# Fitting a nanobody to a Clostridium toxin domain

A surface that mixes aliphatic and aromatic side chains with lysines, arginines and exposed backbone poses two problems at once. A binder has to cover the nonpolar parts closely while leaving the polar groups either paired or in water. The site considered here was of this kind, and belonged to a toxin C-terminal domain-containing protein from Clostridium. The binder was a 123-residue nanobody.

Target sequence: MKKKLKNKFEKPVRHPIPKIPPEGYLKINQRSRCGQAIYFNKKTKIYITPDVDQHNGGYWKVAYSPDALNSKSTRLGTYNKDLSKRIGD

Starting nanobody: QVQLVETGGGLVQAGGSLRLSCAASGSTEDILHMGWFRQAPGKEREFVATIDVGFGRTYYADSVKGRFTISRDNGKNMVYLQMHSLKPEDTAIYYCAALLYSSSSPYKLEQYWGQGTQVTVSS

Backbone model:
């Protein structure tokens, strides 16, 4: 994400689209609206899919259902690579 | 290290109302969301509703939107599920859930579960 202020010399680093989910997440037979793989953790009931926009350097969209991943109004947020920090919507 | 205790379940006729409560105790300072899942006989546990501890944003499964309302008691780790217009399809064990960041290596998001409270909706 680019700020409008004079501190715009620094841009978020873009990363490759993740193909390996964090431990505990298994690929399911459904894809996001953007065509990305969806992974599911049976213990937490959390679904994740790669964050292809990467607005704030995010790696994963996170939600409680596959369809909820497709909109910022329905997902829990976007998270960093190891799911240790919520980055944004 | 979080304990969750549900109350308020019971038997109600279709079209009726119930209010579920959940109290969290223990190491509650890292809770990100509190909410409800449910499990009907022979089915997988499914999401119902959750509320963000920070700004209080609410999220609902499509099947309960407009009928159920989740709320939270500010400054306390209590969450409530107000259920209206209950249908026989809502019959399930309702589980309180608390989502936290975990320092454990295999899981960075961790879900704690209550023991559940039965809701039965008769026709």
């Amino acid at each position: 994400m680019k700020k409008k202020l004079k501190n715009k010399f620094e841009k978020p680093v873009r990363h490759p689209i993740p193909k390996i989910p964090p431990e505990g997440y298994l690929k399911i037979n459904q894809r996001s609206r953007c065509g990305q793989a969806i992974y599911f953790n049976k213990k937490t009931k959390i679904y994740i899919t790669p964050d292809v926009d990467q607005h704030n350097g995010g790696y994963w969209k996170v939600a409680y259902s596959p369809d909820a991943l497709n909109s910022k109004s329905t997902r829990l947020g976007t998270y960093n690579k190891d799911l240790s920090k919520r980055i944004g919507d | 290290q979080v304990q969750l205790v549900e109350t308020g379940g019971g038997l109600v006729q279709a079209g009726g109302s119930l209010r579920l409560s959940c109290a969290a105790s223990g190491s509650t300072e890292d809770i990100l969301h509190m909410g409800w899942f449910r499990q009907a006989p022979g089915k997988e546990r499914e999401f119902v509703a959750t509320i963000d501890v920070g700004f209080g944003r609410t999220y609902y499964a499509d099947s309960v939107k407009g009928r159920f309302t989740i709320s939270r008691d500010n400054g306390k780790n209590m969450v409530y599920l107000q259920m209206h217009s209950l249908k026989p399809e809502d019959t399930a064990i309702y589980y309180c859930a608390a989502l936290l960041y975990s320092s454990s290596s295999p899981y960075k998001l961790e879900q704690y579960w209550g023991q559940g409270t039965q809701v039965t909706v008769s026709s």

All structures were generated by a model, and every effect on binding was a prediction from those structures rather than a measurement. Numbering runs sequentially along each chain and follows no antibody scheme. Each candidate was made from, and compared with, the best design so far, called the template. All mutations were in the nanobody.

In the starting model, nanobody framework residues F37 and F47 lay against target Y64, while F37, W113 and a salt bridge from E44 held target K45. CDR1 and CDR2 reached target L76 and T74, and CDR3 stretched from target T44 and I46 across to Y79 and the loop from L83 to R86.

## CDR3 against target I46 and Y79

Candidate 1 combined Y107L, L109F and E110Y in CDR3 and was predicted to impair binding severely. The complex could no longer be modelled with confidence. Of the original residues, only L109 had made steady contact, lying against target I46 and Y79. That made it the natural suspect, although the effects of the mutations could not be separated here. The starting design remained the template.

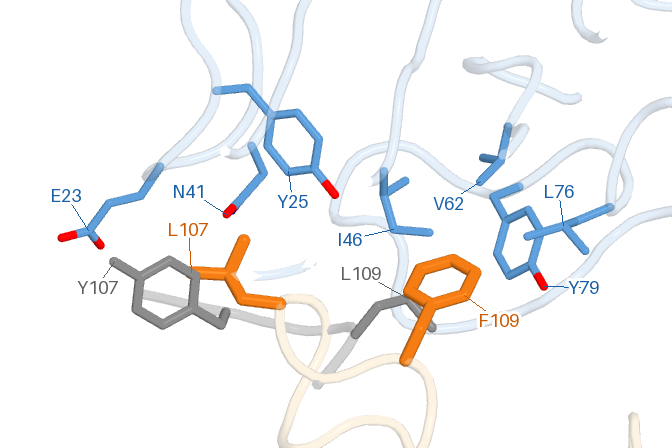
L109F and Y107L near target I46, V62 and Y79, with old side chains in gray, new ones in orange and target residues in blue. Throughout, dashed lines are the polar contacts of just the one model drawn; the text counts only contacts that most of the models share.

Candidate 2 carried L109F alone, which was also predicted to impair binding severely. The phenylalanine still met target I46 and Y79, and nanobody Y59 gained contact with target R75. However, nanobody Y101 lost its packing on target Y79 and K85 and its hydrogen bond to the R86 backbone. The rigid ring probably fitted this nonpolar spot less well than leucine and displaced the neighboring part of CDR3. Leucine was kept.

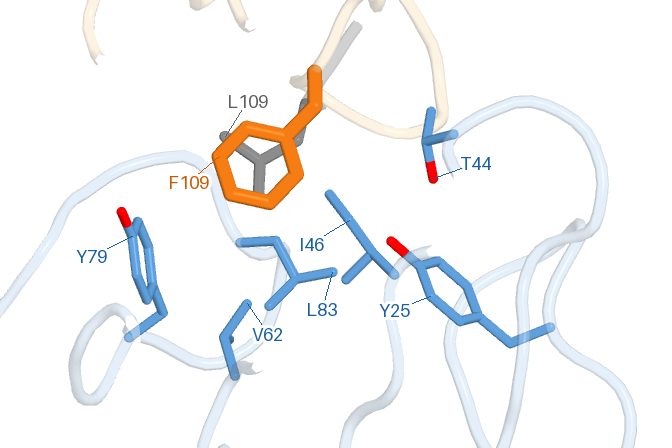
L109F beside target I46, V62, Y79 and L83.

Y101I, in candidate 3, was predicted to improve binding. The CDR3 tyrosine had rested on target Y79, S84 and K85 and hydrogen-bonded to the backbone of R86, whereas isoleucine kept only the packing on Y79 and S84. Meanwhile, in CDR2, D52 formed a salt bridge with target R86 and Y59 a hydrogen bond with target S65. Removing the tyrosine may have freed the arginine for another partner, so the gain could have been indirect. This candidate became the template.

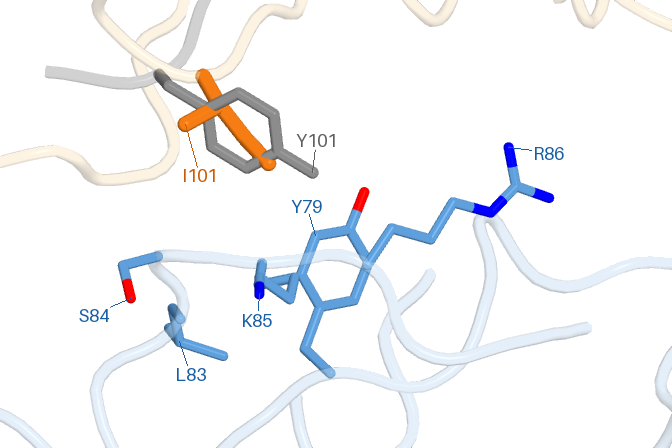
Y101I beside target Y79 and the loop from L83 to R86.

## CDR1 and CDR3 around target L76

Candidate 4 introduced H33F in CDR1, and the mutation was predicted to improve binding. Histidine had lain against target L76 and hydrogen-bonded to its backbone. Phenylalanine gave up that bond, kept the packing and extended to target R86. Nanobody R57 gained a hydrogen bond to the backbone of target K72, while Y59 lost hold of target S65 and A68. A flat ring plausibly suited the leucine surface, and the larger one offered extra reach in this template. F33 was carried forward.

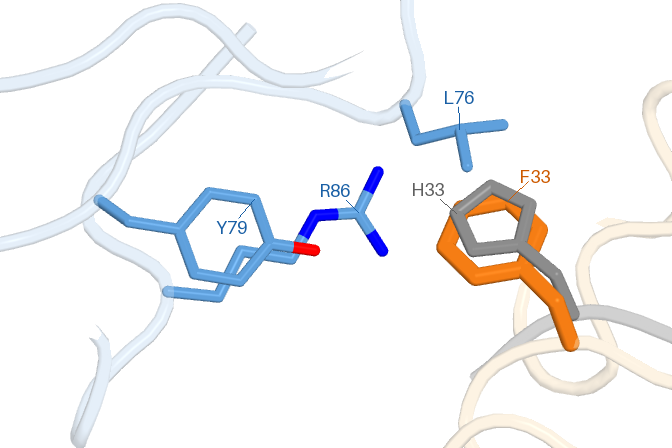
H33F among target L76, Y79 and R86.

In candidate 5, F33G, L99Y and Q111L together were predicted to impair binding greatly, and no reliable binding geometry emerged. Glycine removed the CDR1 ring from target L76 and R86, and tyrosine added bulk where CDR3 had met target I46. Leucine at 111 could not reproduce the glutamine side chain's hydrogen bonding, in a place where Q111 had bonded to target Y64 and the T44 backbone. Any of these could have contributed, and none was retained.

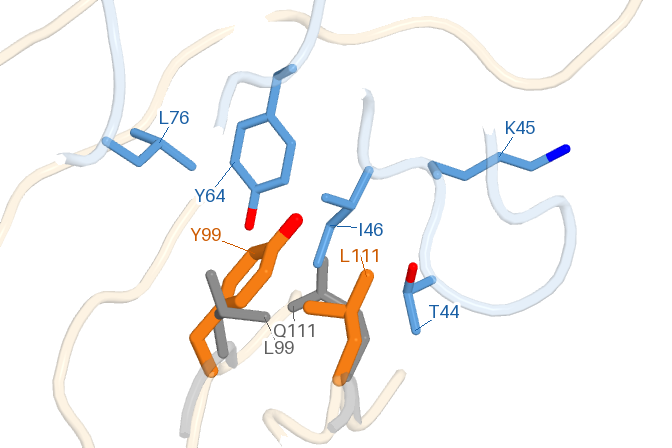
L99Y and Q111L laid onto the earlier design's pose, near target T44, K45, I46 and Y64.

Candidate 6 made the CDR3 mutation I101N and was predicted to leave binding essentially unchanged. Isoleucine had been in contact with target S84 and K85 in this template, while asparagine only grazed S84. Nanobody R57 also lost its bond to the target K72 backbone. Since so much contact could go at no clear cost, packing at 101 appeared to contribute little. The template kept isoleucine.

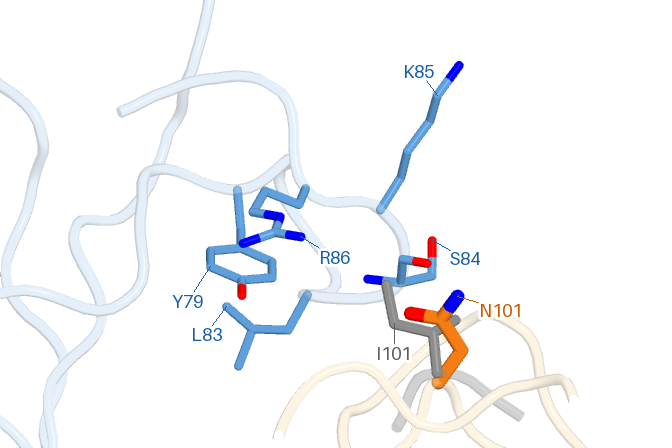
I101N near target S84 and K85.

For candidate 7, with L99I in CDR3, the prediction was a severe impairment of binding. Leucine had packed against target I46, but with isoleucine the nanobody had no dependable placement. The two side chains are isomers of similar hydrophobicity, which pointed to shape as the cause. Isoleucine branches right next to the backbone and may have crowded the base of the loop, though there were no trustworthy contacts to confirm this. The mutation was dropped.

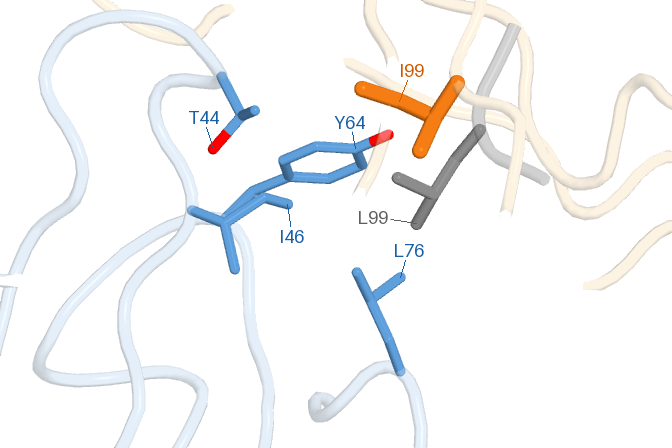
L99I near target I46, Y64 and L76.

## CDR2 and the surface around target Y64

Candidate 8 joined F55S and R57K in CDR2 with L99P in CDR3 and was predicted to improve binding. Neither residue at 55 made steady contact with the target. R57 had hydrogen-bonded to the target K72 backbone, whereas K57 just brushed S73. At 99, proline packed against target Y64, where leucine had used I46. Elsewhere, nanobody L32 met target R86 and Y59 recovered target S65 and A68, while F33 and D52 both let go of R86 and L109 lost target V62.

Proline rings often sit well against aromatic faces, and this one may also have stiffened the base of CDR3. No candidate isolated it, however, so the credit belonged to the set. All three mutations entered the template.

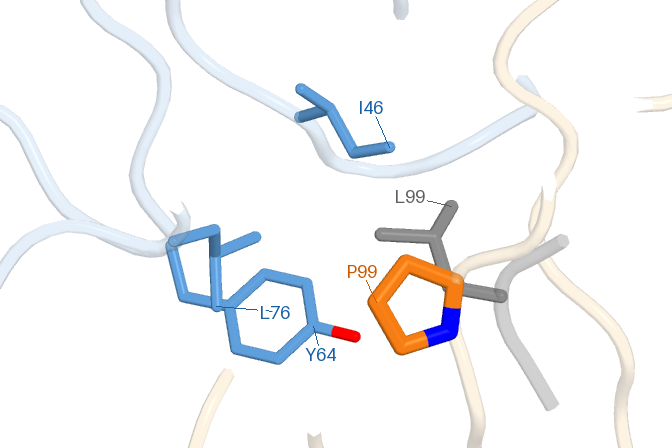
L99P among target I46, Y64 and L76.

With Y59S in CDR2, candidate 9 was predicted to bind about as well as the template. Tyrosine had hydrogen-bonded to target S65 and covered A68 and T74. Serine kept only T74, and nanobody K57 settled against target S73. Either this edge of the site contributed little or the lysine made up for the loss. Y59 stayed.

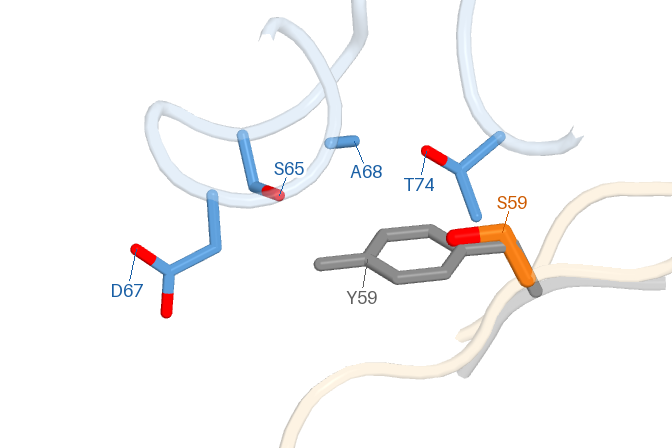
Y59S near target S65, A68 and T74.

Candidate 10, the CDR2 mutation T50L, had no clear predicted effect on binding. Leucine preserved the threonine's contact with target Y64 and added L76, and a backbone hydrogen bond appeared between nanobody L109 and target L83. At the same time, I101 slipped off target K85 and Y107 off target E23 and G24. There seemed to be room for a larger nonpolar side chain but no net reward, and T50 was retained.

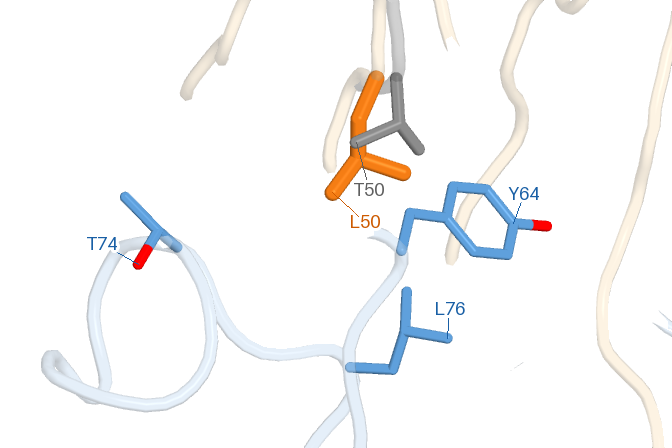
T50L beside target Y64, T74 and L76.

## CDR1 and CDR3 from target T44 to R86

Candidate 11 brought together L32Q in CDR1 with K108I and Q111W in CDR3, and was predicted to impair binding heavily. It yielded no credible complex. In the template, L32 had rested on target R86 and K108 on target L83 and S84, while Q111 had both packed against and hydrogen-bonded to target T44 and Y64. A bulky indole would be hard to fit into that polar arrangement, but the other mutations could also have been responsible. The template was unchanged.

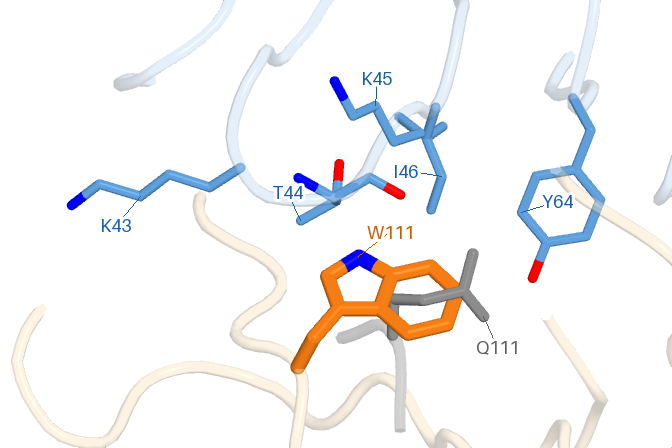
Q111W near target T44, K45, I46 and Y64.

I101F, in candidate 12, was predicted neither to improve nor to impair binding appreciably. The ring kept the isoleucine's contacts with target Y79, S84 and K85 and added L83 and R86. Nanobody L109 gained the backbone bond to target L83, while Y107 lost target E23, G24 and K43. Isoleucine had now been matched by both asparagine and phenylalanine, which suggested that size and polarity mattered little here, and that the earlier drawback lay with tyrosine in particular, perhaps its hydroxyl. I101 was kept.

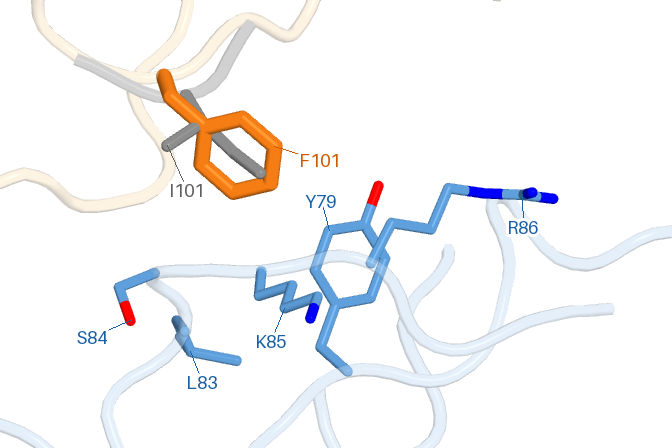
I101F against target Y79, L83, S84, K85 and R86.

Candidate 13 carried F33S in CDR1 and was predicted to impair binding. Where phenylalanine had packed on target L76, serine scarcely reached L76 or Y64. Nanobody P99 also lost target Y64, I101 lost target K85 and Y107 lost target E23. New contacts, including L32 on target Y79 and a restored salt bridge from D52 to target R86, did not compensate. The small side chain probably left L76 poorly covered, and the template kept its ring.

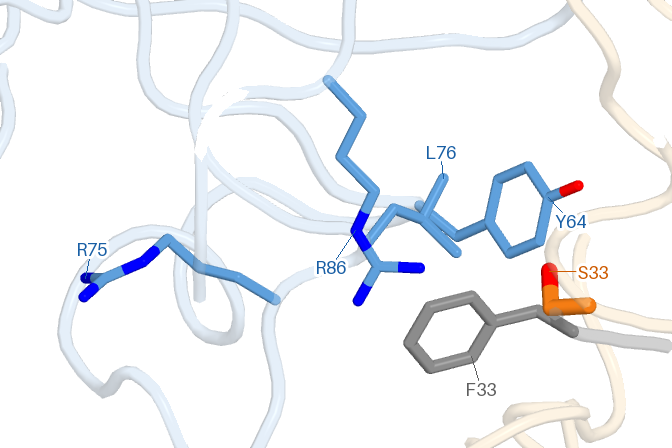
F33S near target Y64, L76 and R86.

F33L, in candidate 14, was likewise predicted to impair binding. Leucine still touched target L76, so the contact list alone did not explain the result. The shifts elsewhere, with nanobody I101 and Y107 losing contacts and L109 gaining its backbone bond, had also accompanied the neutral T50L. The likelier reading was that position 33 needed a flat side chain and that hydrophobicity was not enough. F33 stayed.

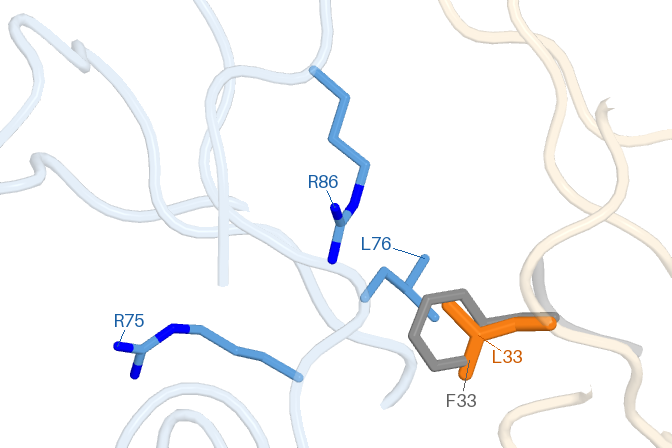
F33L near target R75, L76 and R86.

## The target's E23–G24 edge and the L76–Y79 strand

Candidate 15 made the CDR3 mutation Y107F, with little predicted change in binding. Tyrosine had lain across target E23, G24, K43 and T44, whereas phenylalanine left them all and made only glancing contact with target S84. Nanobody K108 lost target L83 and S84, I101 lost target K85, and L109 gained the backbone bond to target L83. Such a rearrangement at no evident cost suggested that this stretch of CDR3 was loosely held. Tyrosine was retained.

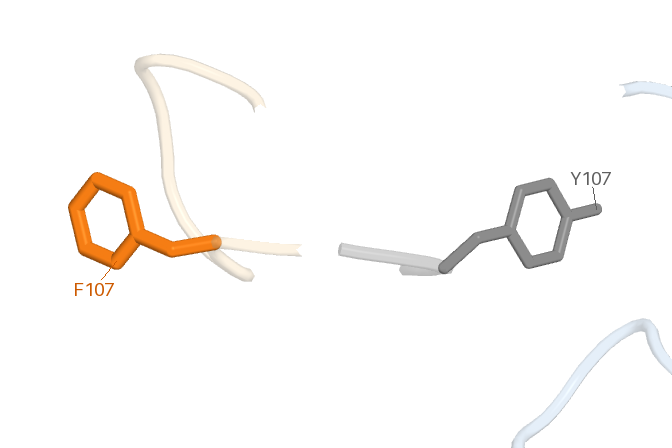
Y107F with the old binder laid onto the new pose, where no target residue is close enough to be drawn.

Predicted binding also held level for candidate 16, Y107W. Tryptophan occupied the same patch of target E23, G24, K43 and T44 as tyrosine, and nothing shifted elsewhere. This polar edge apparently had room for a larger ring but offered it nothing more. The template again kept Y107.

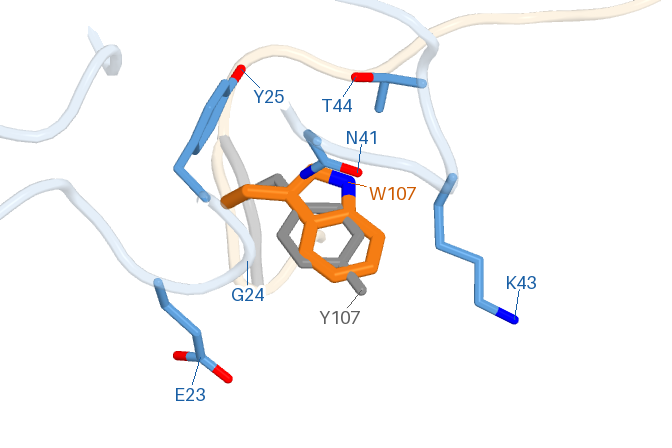
Y107W against target E23, G24, K43 and T44.

Candidate 17 restored the original CDR1 residue through F33H and was predicted to bind much like the template. Histidine packed on target L76, as phenylalanine had, and regained the hydrogen bond to its backbone. The changes in CDR3 repeated those seen with F33L. Phenylalanine's earlier advantage therefore seemed to depend on its surroundings, perhaps on the contact with target R86 that it no longer made. Both rings fared better than leucine or serine, supporting a preference for flatness. F33 remained in the template.

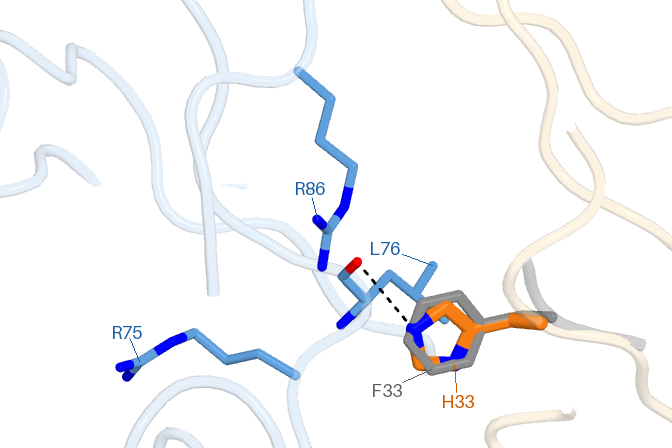
F33H near target R75, L76 and R86.

Candidate 18 combined Y59R in CDR2 with Y107H and L109V in CDR3, and a large impairment of binding was predicted. R59 kept target A68 and T74 but lost the hydrogen bond to S65, and H107 gave up steady target contact altogether. V109 still met target Y79 and L83 but no longer reached I46. Nanobody K108 also lost target S84, while W113 gained target T44 and D62 moved away from the like-charged target D67. Because positions 59 and 107 had tolerated other mutations, the shortened side chain at 109 was the likeliest cause, though it was not isolated. None of these mutations was kept.

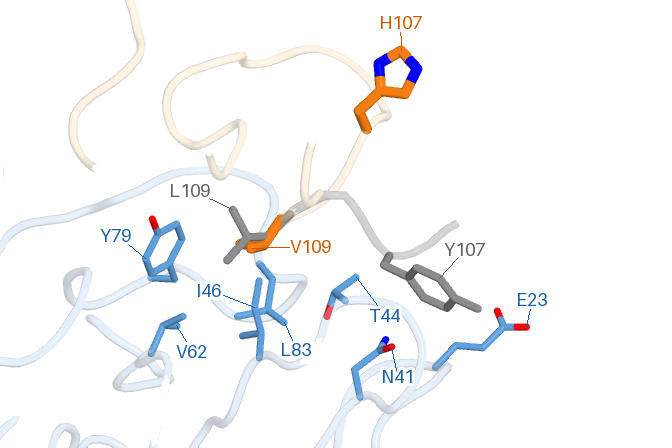
L109V and Y107H near target E23, I46, Y79 and L83.

## The complete interface

The best design overall was candidate 8, which carried H33F, F55S, R57K, L99P and Y101I. It was predicted to bind far better than the starting nanobody, and its interface was modelled with confidence.

Final nanobody: QVQLVETGGGLVQAGGSLRLSCAASGSTEDILFMGWFRQAPGKEREFVATIDVGSGKTYYADSVKGRFTISRDNGKNMVYLQMHSLKPEDTAIYYCAAPLISSSSPYKLEQYWGQGTQVTVSS

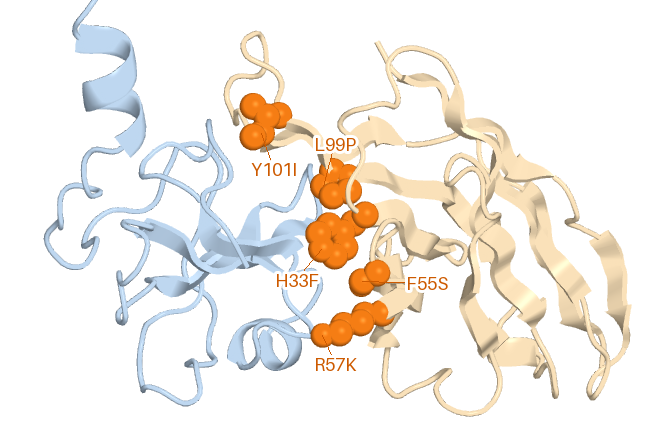
The whole final complex, with the target in pale blue, the nanobody in pale orange and the side chains that differ from the start as orange spheres.

## What the predictions favored

The predictions favored a close fit to target I46, Y64, L76 and Y79, with shape counting for more than added bulk. Nanobody position 109 was best left as leucine, spanning target I46, Y79 and L83. Position 33 called for a flat ring over target L76, either phenylalanine or histidine. Position 99 did well with proline against target Y64, although proline arrived together with S55 and K57.

Nanobody Q111 also looked worth preserving for its hydrogen bonds to target Y64 and the T44 backbone, with the caution that it was only replaced alongside other mutations. Framework residues F37, E44, F47 and W113 lay around target K45 and Y64 in both the starting and final models, but were never varied.

There was more freedom elsewhere in the nanobody. Position 101 accepted isoleucine, asparagine or phenylalanine, 107 accepted tyrosine, phenylalanine or tryptophan, 59 accepted serine, and 50 accepted leucine. Extra contacts from these positions brought no predicted gain.

The predictions argued most strongly against phenylalanine at 109 and isoleucine at 99, and also against serine or leucine at 33 and tyrosine at 101. Valine at 109 and nonpolar replacements for Q111 remained suspect, having appeared only in combinations predicted to impair binding severely.